A nanobody against the YjbQ enzyme

The target was the secondary thiamine-phosphate synthase enzyme YjbQ from a Candidatus Bathyarchaeota archaeon: MKIYGEYIKVESRKDEDLIDITDLVSKVVDRSGVSDGIVMIYTMHTTTGIVVNESEKGLTKDIVRFLSKLVPEDGEYMHHHFFREDGRMAVNAWAHLRSILVGMHTSLPISKGKIVIGTRQKVFLIDFDGPQTRSIYIQVIGI

The starting binder was a nanobody (VHH): EVQLVESGGGLVQAGGSLRLSCVASGIELEYHVLAWYRQPPGNERDWVATIYRRLTYYADSVKGRFTVSRDNAKNTLYLQMNSLEPEDTATYYCWDDRNRIWGQGTLVTVSS

The predicted pose of the binder on its target:
């Protein structure tokens, strides 16, 4: 039984961004030497999420628009009335809430040394509060 | 080199108006949380206003009188101050929350 873990930095380039990280995940699985098992992809940031969906330009816009309608930037949020312990201003509650809706992680099976993923499935990091450098943790376990 | 430079301070009579500017160099402000603070003589630095994207927030003491805005093309943060009162007398500072940097400050004096 092998356990392999790796932090990966991902650059988000705009305020809301879906970044295809499928190749990054595959490379971590390759480096792990695991032939059969599970990979877990976990974002280290509470204003981001992990999504598996189709990589189509219109759909990626629809995903962002959908979440923006559910949790609008101009809503009333208690978070915006407080400063964090580190002195940073709390002005991004909608990004945190969108992260909750999407989720912070996903897992994929590994078979014959490869992630098991459908033809139209890509793994995205979605950033609700960019542009920023983001960290994800990818953990592989198996044989 | 990252810098914030305030300007537009001066002496103004009560009831008057001033517009402060904060020009950034070495960074682009477009996606930053930006704020104005002020430090009255002999007192601590107080929060005045914050802008992020299209959202603005104000301290109760300035609501309805002050307006914060940003011009991304000029990389400049503004504070429009109307109906000024003597208690608005302070050194005003701009703040970039992402980089945690202050400008040098610009003095506003409101006389009775």
């Amino acid at each position: 039984m092998k356990i392999y873990g790796e932090y990966i930095k991902v650059e988000s380039r705009k305020d809301e961004d879906l970044i295809d990280i499928t190749d990054l995940v595959s490379k971590v699985v390759d480096r792990s030497g695991v032939s059969d098992g599970i990979v877990m992809i976990y974002t280290m940031h509470t204003t981001t999420g992990i999504v598996v969906n189709e990589s189509e330009k219109g759909l990626t816009k629809d995903i962002v628009r959908f979440l923006s309608k559910l949790v609008p930037e101009d809503g009333e949020y208690m978070h915006h009335h407080f400063f964090r312990e580190d002195g940073r201003m709390a002005v991004n509650a909608w990004a945190h809430l969108r992260s909750i809706l999407v989720g912070m992680h996903t897992s994929l099976p590994i078979s014959k040394g490869k992630i098991v993923i459908g033809t139209r499935q890509k793994v995205f990091l979605i950033d609700f509060d960019g542009p920023q450098t983001r960290s994800i943790y990818i953990q592989v376990i198996g044989i | 080199e990252v810098q914030l430079v305030e300007s537009g301070g001066g002496l103004v009579q009560a009831g008057g108006s001033l517009r402060l500017s904060c020009v950034a160099s070495g960074i682009e402000l477009e996606y930053h949380v930006l704020a104005w603070y002020r430090q009255p003589p002999g007192n601590e630095r107080d929060w005045v206003a914050t802008i992020y994207r299209r959202l603005t927030y104000y301290a109760d003491s300035v609501k309805g009188r002050f307006t914060v805005s940003r011009d991304n093309a000029k990389n400049t943060l503004y504070l429009q101050m109307n109906s000024l009162e003597p208690e608005d007398t302070a050194t005003y500072y701009c703040w970039d929350d992402r980089n945690r940097i202050w400008g040098q400050g610009t003095l506003v004096t409101v006389s009775s």

The site consisted mostly of target loops. It included the acidic residues D15, E16, E73, D74, D86 and D129, the basic R88, and the nonpolar F83, M89, V91 and P131, with H80 and W94 contributed by helices. Residues are numbered sequentially along each chain, not by an antibody scheme.

All structures and outcomes described here were computed, and none was measured. Each variant was compared with the parent sequence, meaning the best design up to that point. Mutations always refer to the binder.

The first variant was R53W/D97W/R98F. In CDR2, binder R53 formed salt bridges with target E16 and E73, hydrogen-bonded to the backbone of D15 and F128, and lay against W94. In CDR3, D97 hydrogen-bonded with target R88 and M89, and R98 with the backbone of P131. The variant was a poorer predicted binder and could not be placed reliably on the target. Trading three charged side chains for aromatic rings probably cost polar contacts, but no single mutation could be blamed.

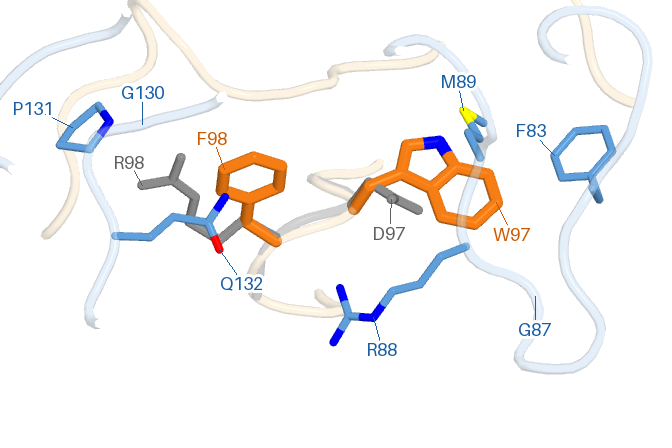
D97W and R98F, overlaid on the parent pose near target R88, M89 and P131, with old side chains gray, new ones orange and target residues blue. Each close-up shows one of several predicted models, with close polar atoms joined by dashes; a bond that most other predictions lack is treated as absent in the text.

A35V/R53F/R100S changed R53 along with binder A35, which touched target M89, and R100, which lay against target R88 and hydrogen-bonded to the backbone of D86. These mutations were predicted to impair binding, and the resulting pose was uncertain. Serine removed a positive charge from beside R88, but phenylalanine could not pair with the acids around position 53, which may have mattered more.

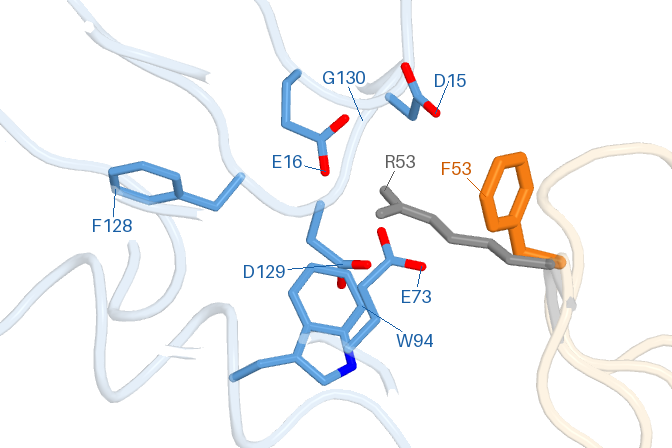
R53F, overlaid on the parent pose among target D15, E16, E73 and W94.

R53N altered only the arginine that bridged target E16 and E73. The result was a predicted loss, with no dependable model of the complex. Asparagine can still donate hydrogen bonds, but it is short and neutral, so this position seemed to need reach, positive charge or both.

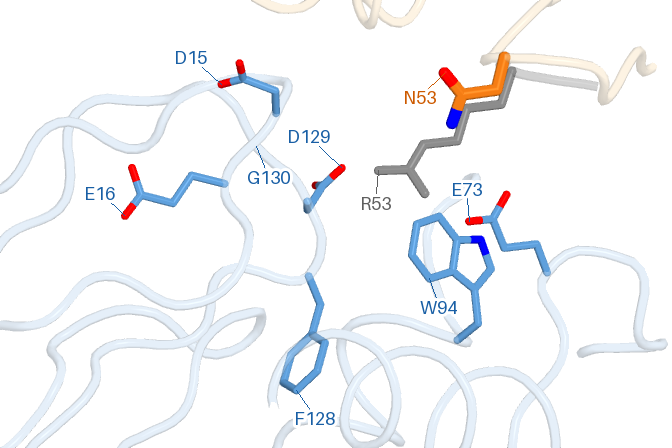
R53N with target D15, E16, E73 and W94.

Y57F/R100W removed the hydroxyl of binder Y57, which hydrogen-bonded to target H80 while its ring touched V91, and replaced the arginine beside target D86 and R88. Predicted binding was about unchanged, and the parent sequence was kept. The variant's pose was too uncertain to show whether both mutations were harmless or their effects cancelled.

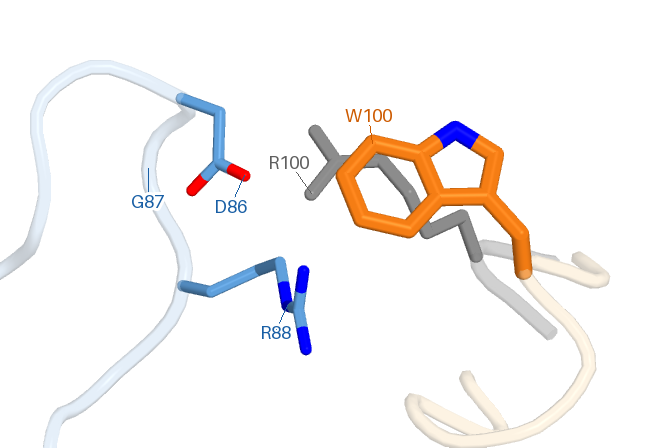
R100W beside target D86, G87 and R88.

Y52A shortened a CDR2 tyrosine that rested against target V91 and W94 and hydrogen-bonded to D129. It gave a poorer predicted binder with no well-defined placement. Tyrosine offers a broad nonpolar face and a polar tip, and a methyl group presumably could replace neither.

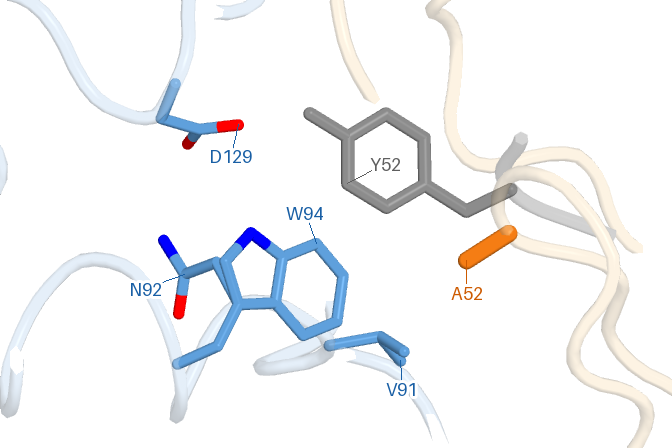
Y52A facing target V91, W94 and D129.

In CDR1, V33T changed a valine in contact with target M89 and V91. This mutation was predicted to impair binding, and the pose became unreliable. Threonine has nearly the shape of valine, so the likely cost was a hydroxyl against a nonpolar surface, where it would lose water without gaining a good partner.

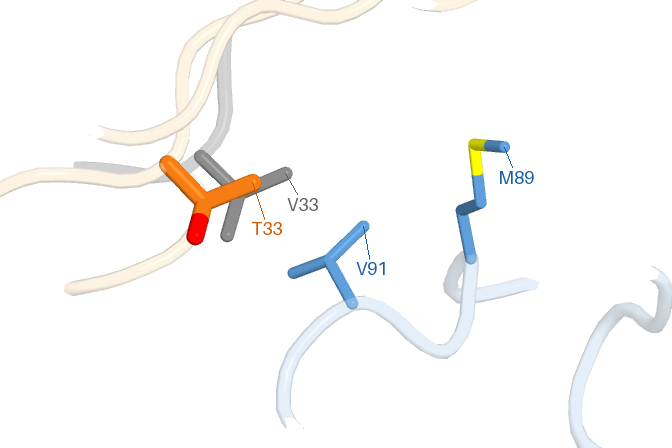
V33T next to target M89 and V91.

Y31L/R53Y/R98F replaced binder Y31, which touched target D15 and P131, together with R53 in the acidic cluster and R98 at the P131 backbone. A predicted loss followed, and the complex could not be modelled with confidence. The missing R53 charge was a plausible cause, although the other two mutations may have contributed.

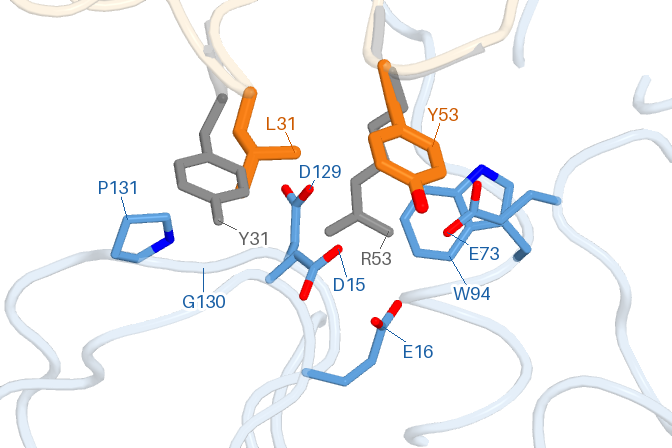
R53Y and Y31L, overlaid on the parent pose near target D15, E16, E73 and P131.

E28T changed a CDR1 glutamate that had no lasting contact with the target. It made little difference to predicted binding and was not carried forward. The threonine also stayed clear of the target, which probably explained the result. Binder R53 lost its hydrogen bond to the F128 backbone at no evident cost.

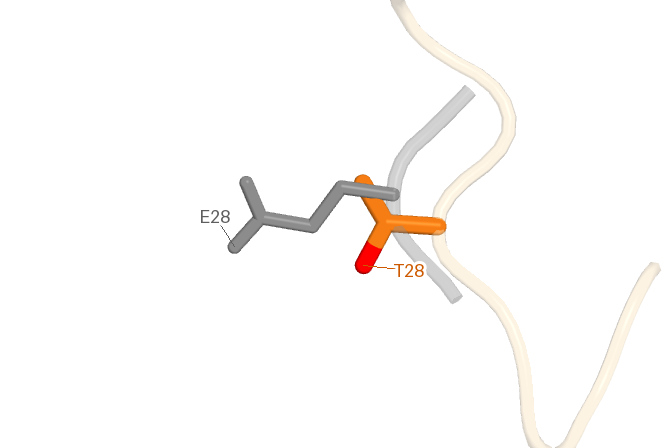
E28T, with no target residue near enough to be drawn.

L55N replaced a CDR2 leucine lying against target E73 and D74. The variant was a better predicted binder and became the parent sequence. N55 stayed in touch with D74 and added a hydrogen bond to the E73 backbone. A small amide probably suited this acidic edge better than a hydrocarbon did. The predicted gain came even though binder V33 lost contact with M89 and D97 lost its hydrogen bonds to R88 and M89.

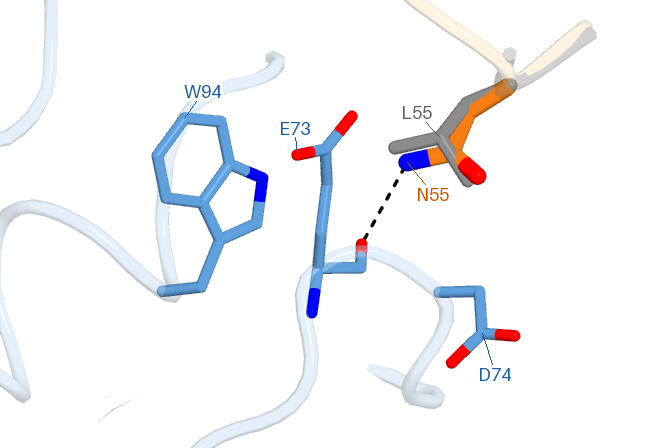
L55N beside target E73, D74 and W94.

E30K/Y57F reversed the charge of binder E30, which made no consistent target contact, and removed the Y57 hydroxyl that bonded to target H80. The pair was predicted to improve binding, and both mutations entered the parent sequence. F57 touched H80, V91 and now M89, while K30 remained without a partner. Elsewhere, binder R53 gained a salt bridge to D15, D97 regained its backbone bond to R88, and R100 bonded to the D86 backbone. Phenylalanine may have fitted the nonpolar patch better, and lysine may have complemented the acidic site from a distance, but neither was tested alone.

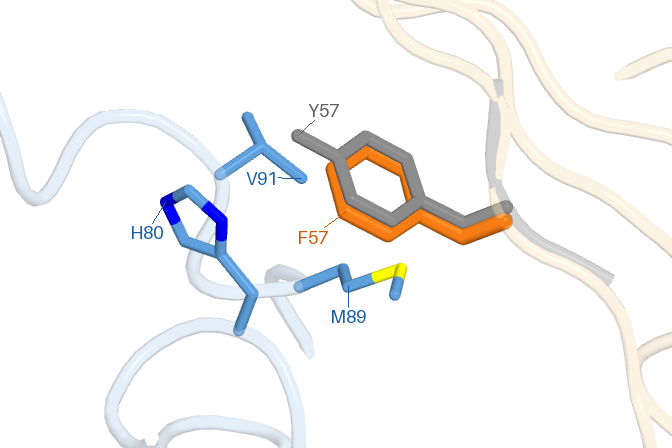
Y57F with target H80, M89 and V91.

Y52D/N55Y/F57D changed three CDR2 residues: Y52 at target V91, W94 and D129, N55 at the E73 backbone, and F57 at H80, M89 and V91. The predicted loss was large, and no trustworthy pose emerged. Two aromatic rings had given way to carboxylates facing nonpolar residues, one also near D129, which probably combined lost packing with repulsion. The share owed to N55Y was unknown.

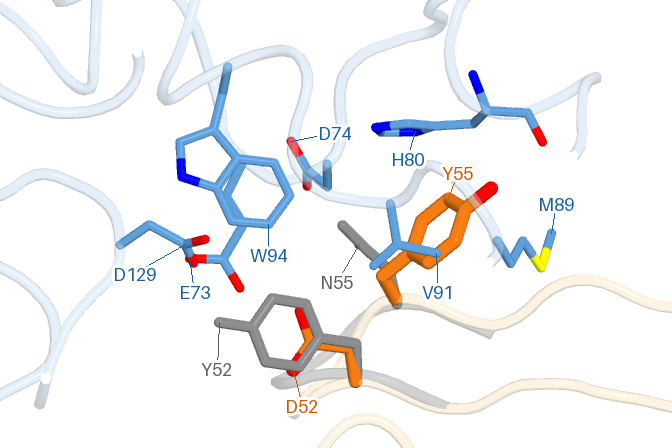
N55Y and Y52D, overlaid on the parent pose near target E73, D74, V91, W94 and D129.

N99G removed a CDR3 side chain that did not regularly touch the target. Predicted binding was neither clearly better nor poorer, so the parent sequence stood. G99 made no contact itself, but binder R98 gained a salt bridge to target D129 and touched Q132, while D97 lost a salt bridge to R88 and R100 its bond to the D86 backbone. Glycine may have let the loop shift, exchanging contacts of similar worth.

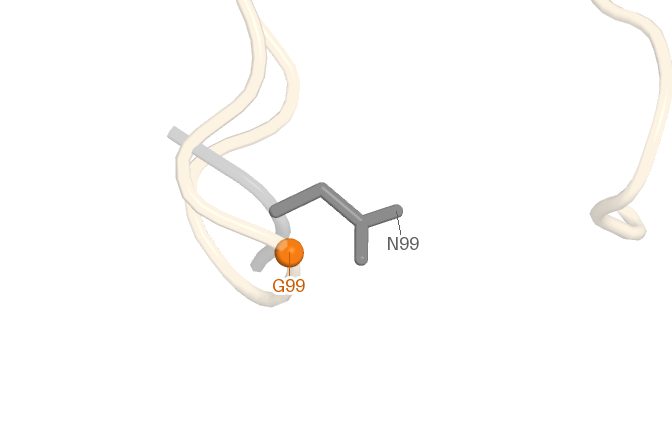
N99G, with no target residue within drawing range.

R53H/N55H placed histidines at two CDR2 positions. In the current parent sequence, R53 formed salt bridges with target D15, E16, E73 and D129, and N55 bonded to the E73 backbone. This variant was a much poorer predicted binder whose position on the target was unresolved. Histidine is shorter than arginine and mostly uncharged at neutral pH, so it probably could not serve the acidic cluster, though N55H may have added to the loss.

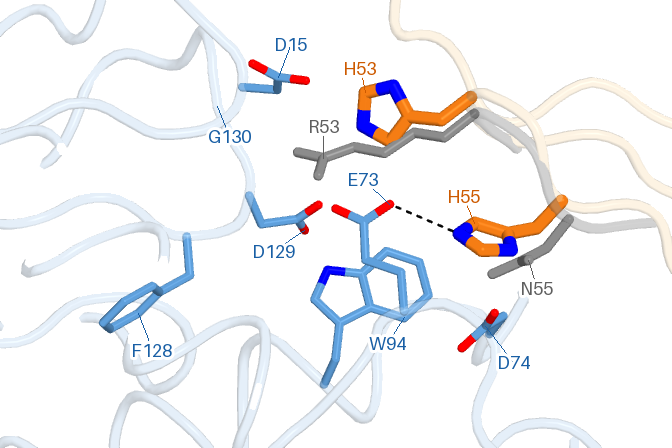
R53H and N55H near target D15, E73, D74, W94 and D129.

Y52W enlarged the ring that touched target V91 and W94 and bonded to D129. It was predicted to impair binding severely and left no credible pose. Since alanine had also brought a predicted loss, the position appeared to need tyrosine's particular size, its hydroxyl or both. Aromatic character alone did not seem sufficient.

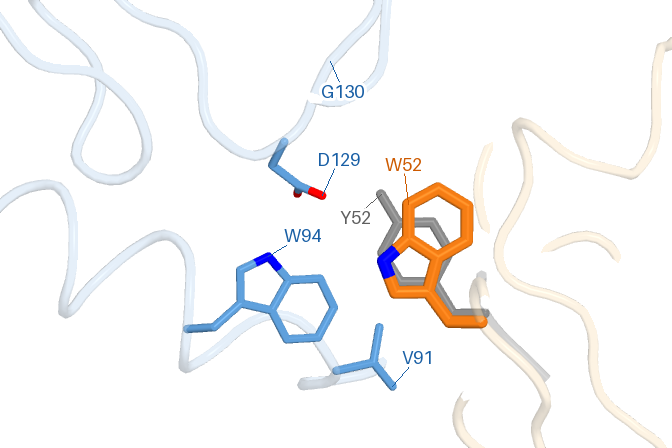
Y52W facing target V91, W94 and D129.

R53Y, this time by itself, replaced the arginine that lay against target W94 amid D15, E16, E73 and D129. The outcome was a large predicted loss, again without a reliable structure. Tyrosine could in principle pack against W94 and donate a hydrogen bond, but it cannot form salt bridges. Every replacement tried here had removed the firm positive charge, making that the most likely common cause.

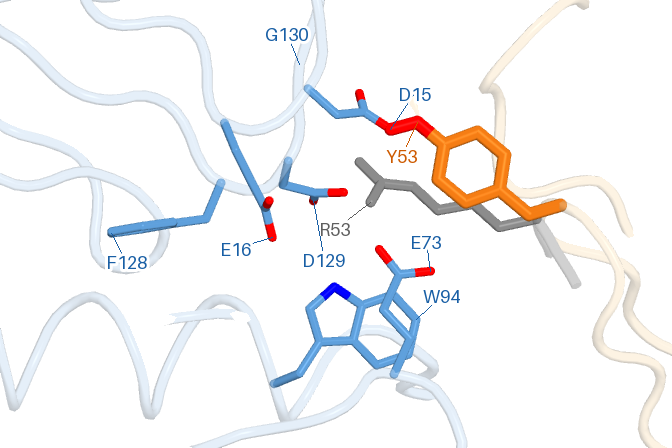
R53Y among target D15, E16, E73, W94 and D129.

V33P/D97N/N99G changed binder V33, which touched target V91, D97, which had a salt bridge and a backbone hydrogen bond with R88, and the noncontacting N99. The variant was a much better predicted binder, and all three mutations were kept. P33 still touched V91, and N97 lay against R88 and hydrogen-bonded to the M89 backbone. Binder Y37 gained a hydrogen bond to the G87 backbone, and R98 reached D129 and Q132, while R53 lost its bridge to D15 and R100 its bond to the D86 backbone.

N99G alone had produced those R98 contacts without a predicted gain, so the improvement probably required V33P, D97N or their combination with it. Proline, unlike threonine, kept position 33 nonpolar and may have stiffened CDR1, while asparagine offered a side-chain donor that aspartate lacked. Their separate effects were not tested.

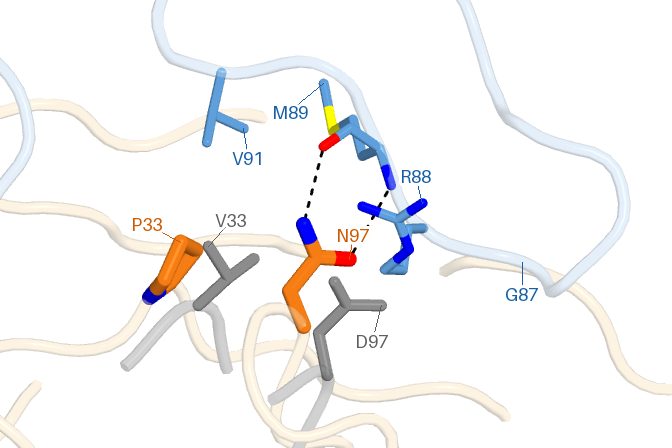
D97N and V33P near target G87, R88, M89 and V91.

That variant was the best design overall, differing from the start by E30K/V33P/L55N/Y57F/D97N/N99G. It was a much better predicted binder than the starting nanobody, although its modelled interface was only moderately confident.

Its sequence was: EVQLVESGGGLVQAGGSLRLSCVASGIELKYHPLAWYRQPPGNERDWVATIYRRNTFYADSVKGRFTVSRDNAKNTLYLQMNSLEPEDTATYYCWDNRGRIWGQGTLVTVSS

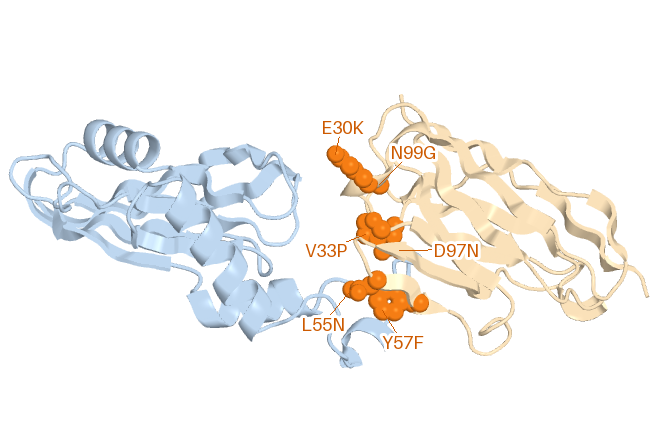
The final complex, with the target pale blue, the binder pale orange and side chains that differ from the start shown as orange spheres.

For this target, the predictions favored arginine at binder position 53, reaching into the acidic cluster of E16, E73 and D129, and tyrosine at 52, lying against V91 and W94 while bonding to D129. At 55 they favored a small amide able to bond to the E73 backbone. The target's M89 and V91 patch was best matched by nonpolar side chains, with P33 and F57 in the best design and framework W47 covering M89 and F83. In CDR3, that design placed N97 at the M89 backbone, R98 at D129 and R100 at D86, though the evidence for these residues, as for K30, P33 and F57, came from combined mutations. The predictions argued against neutral replacements at 53, a much smaller or larger side chain at 52, a hydroxyl at 33 and, less directly, acidic residues facing the nonpolar patch.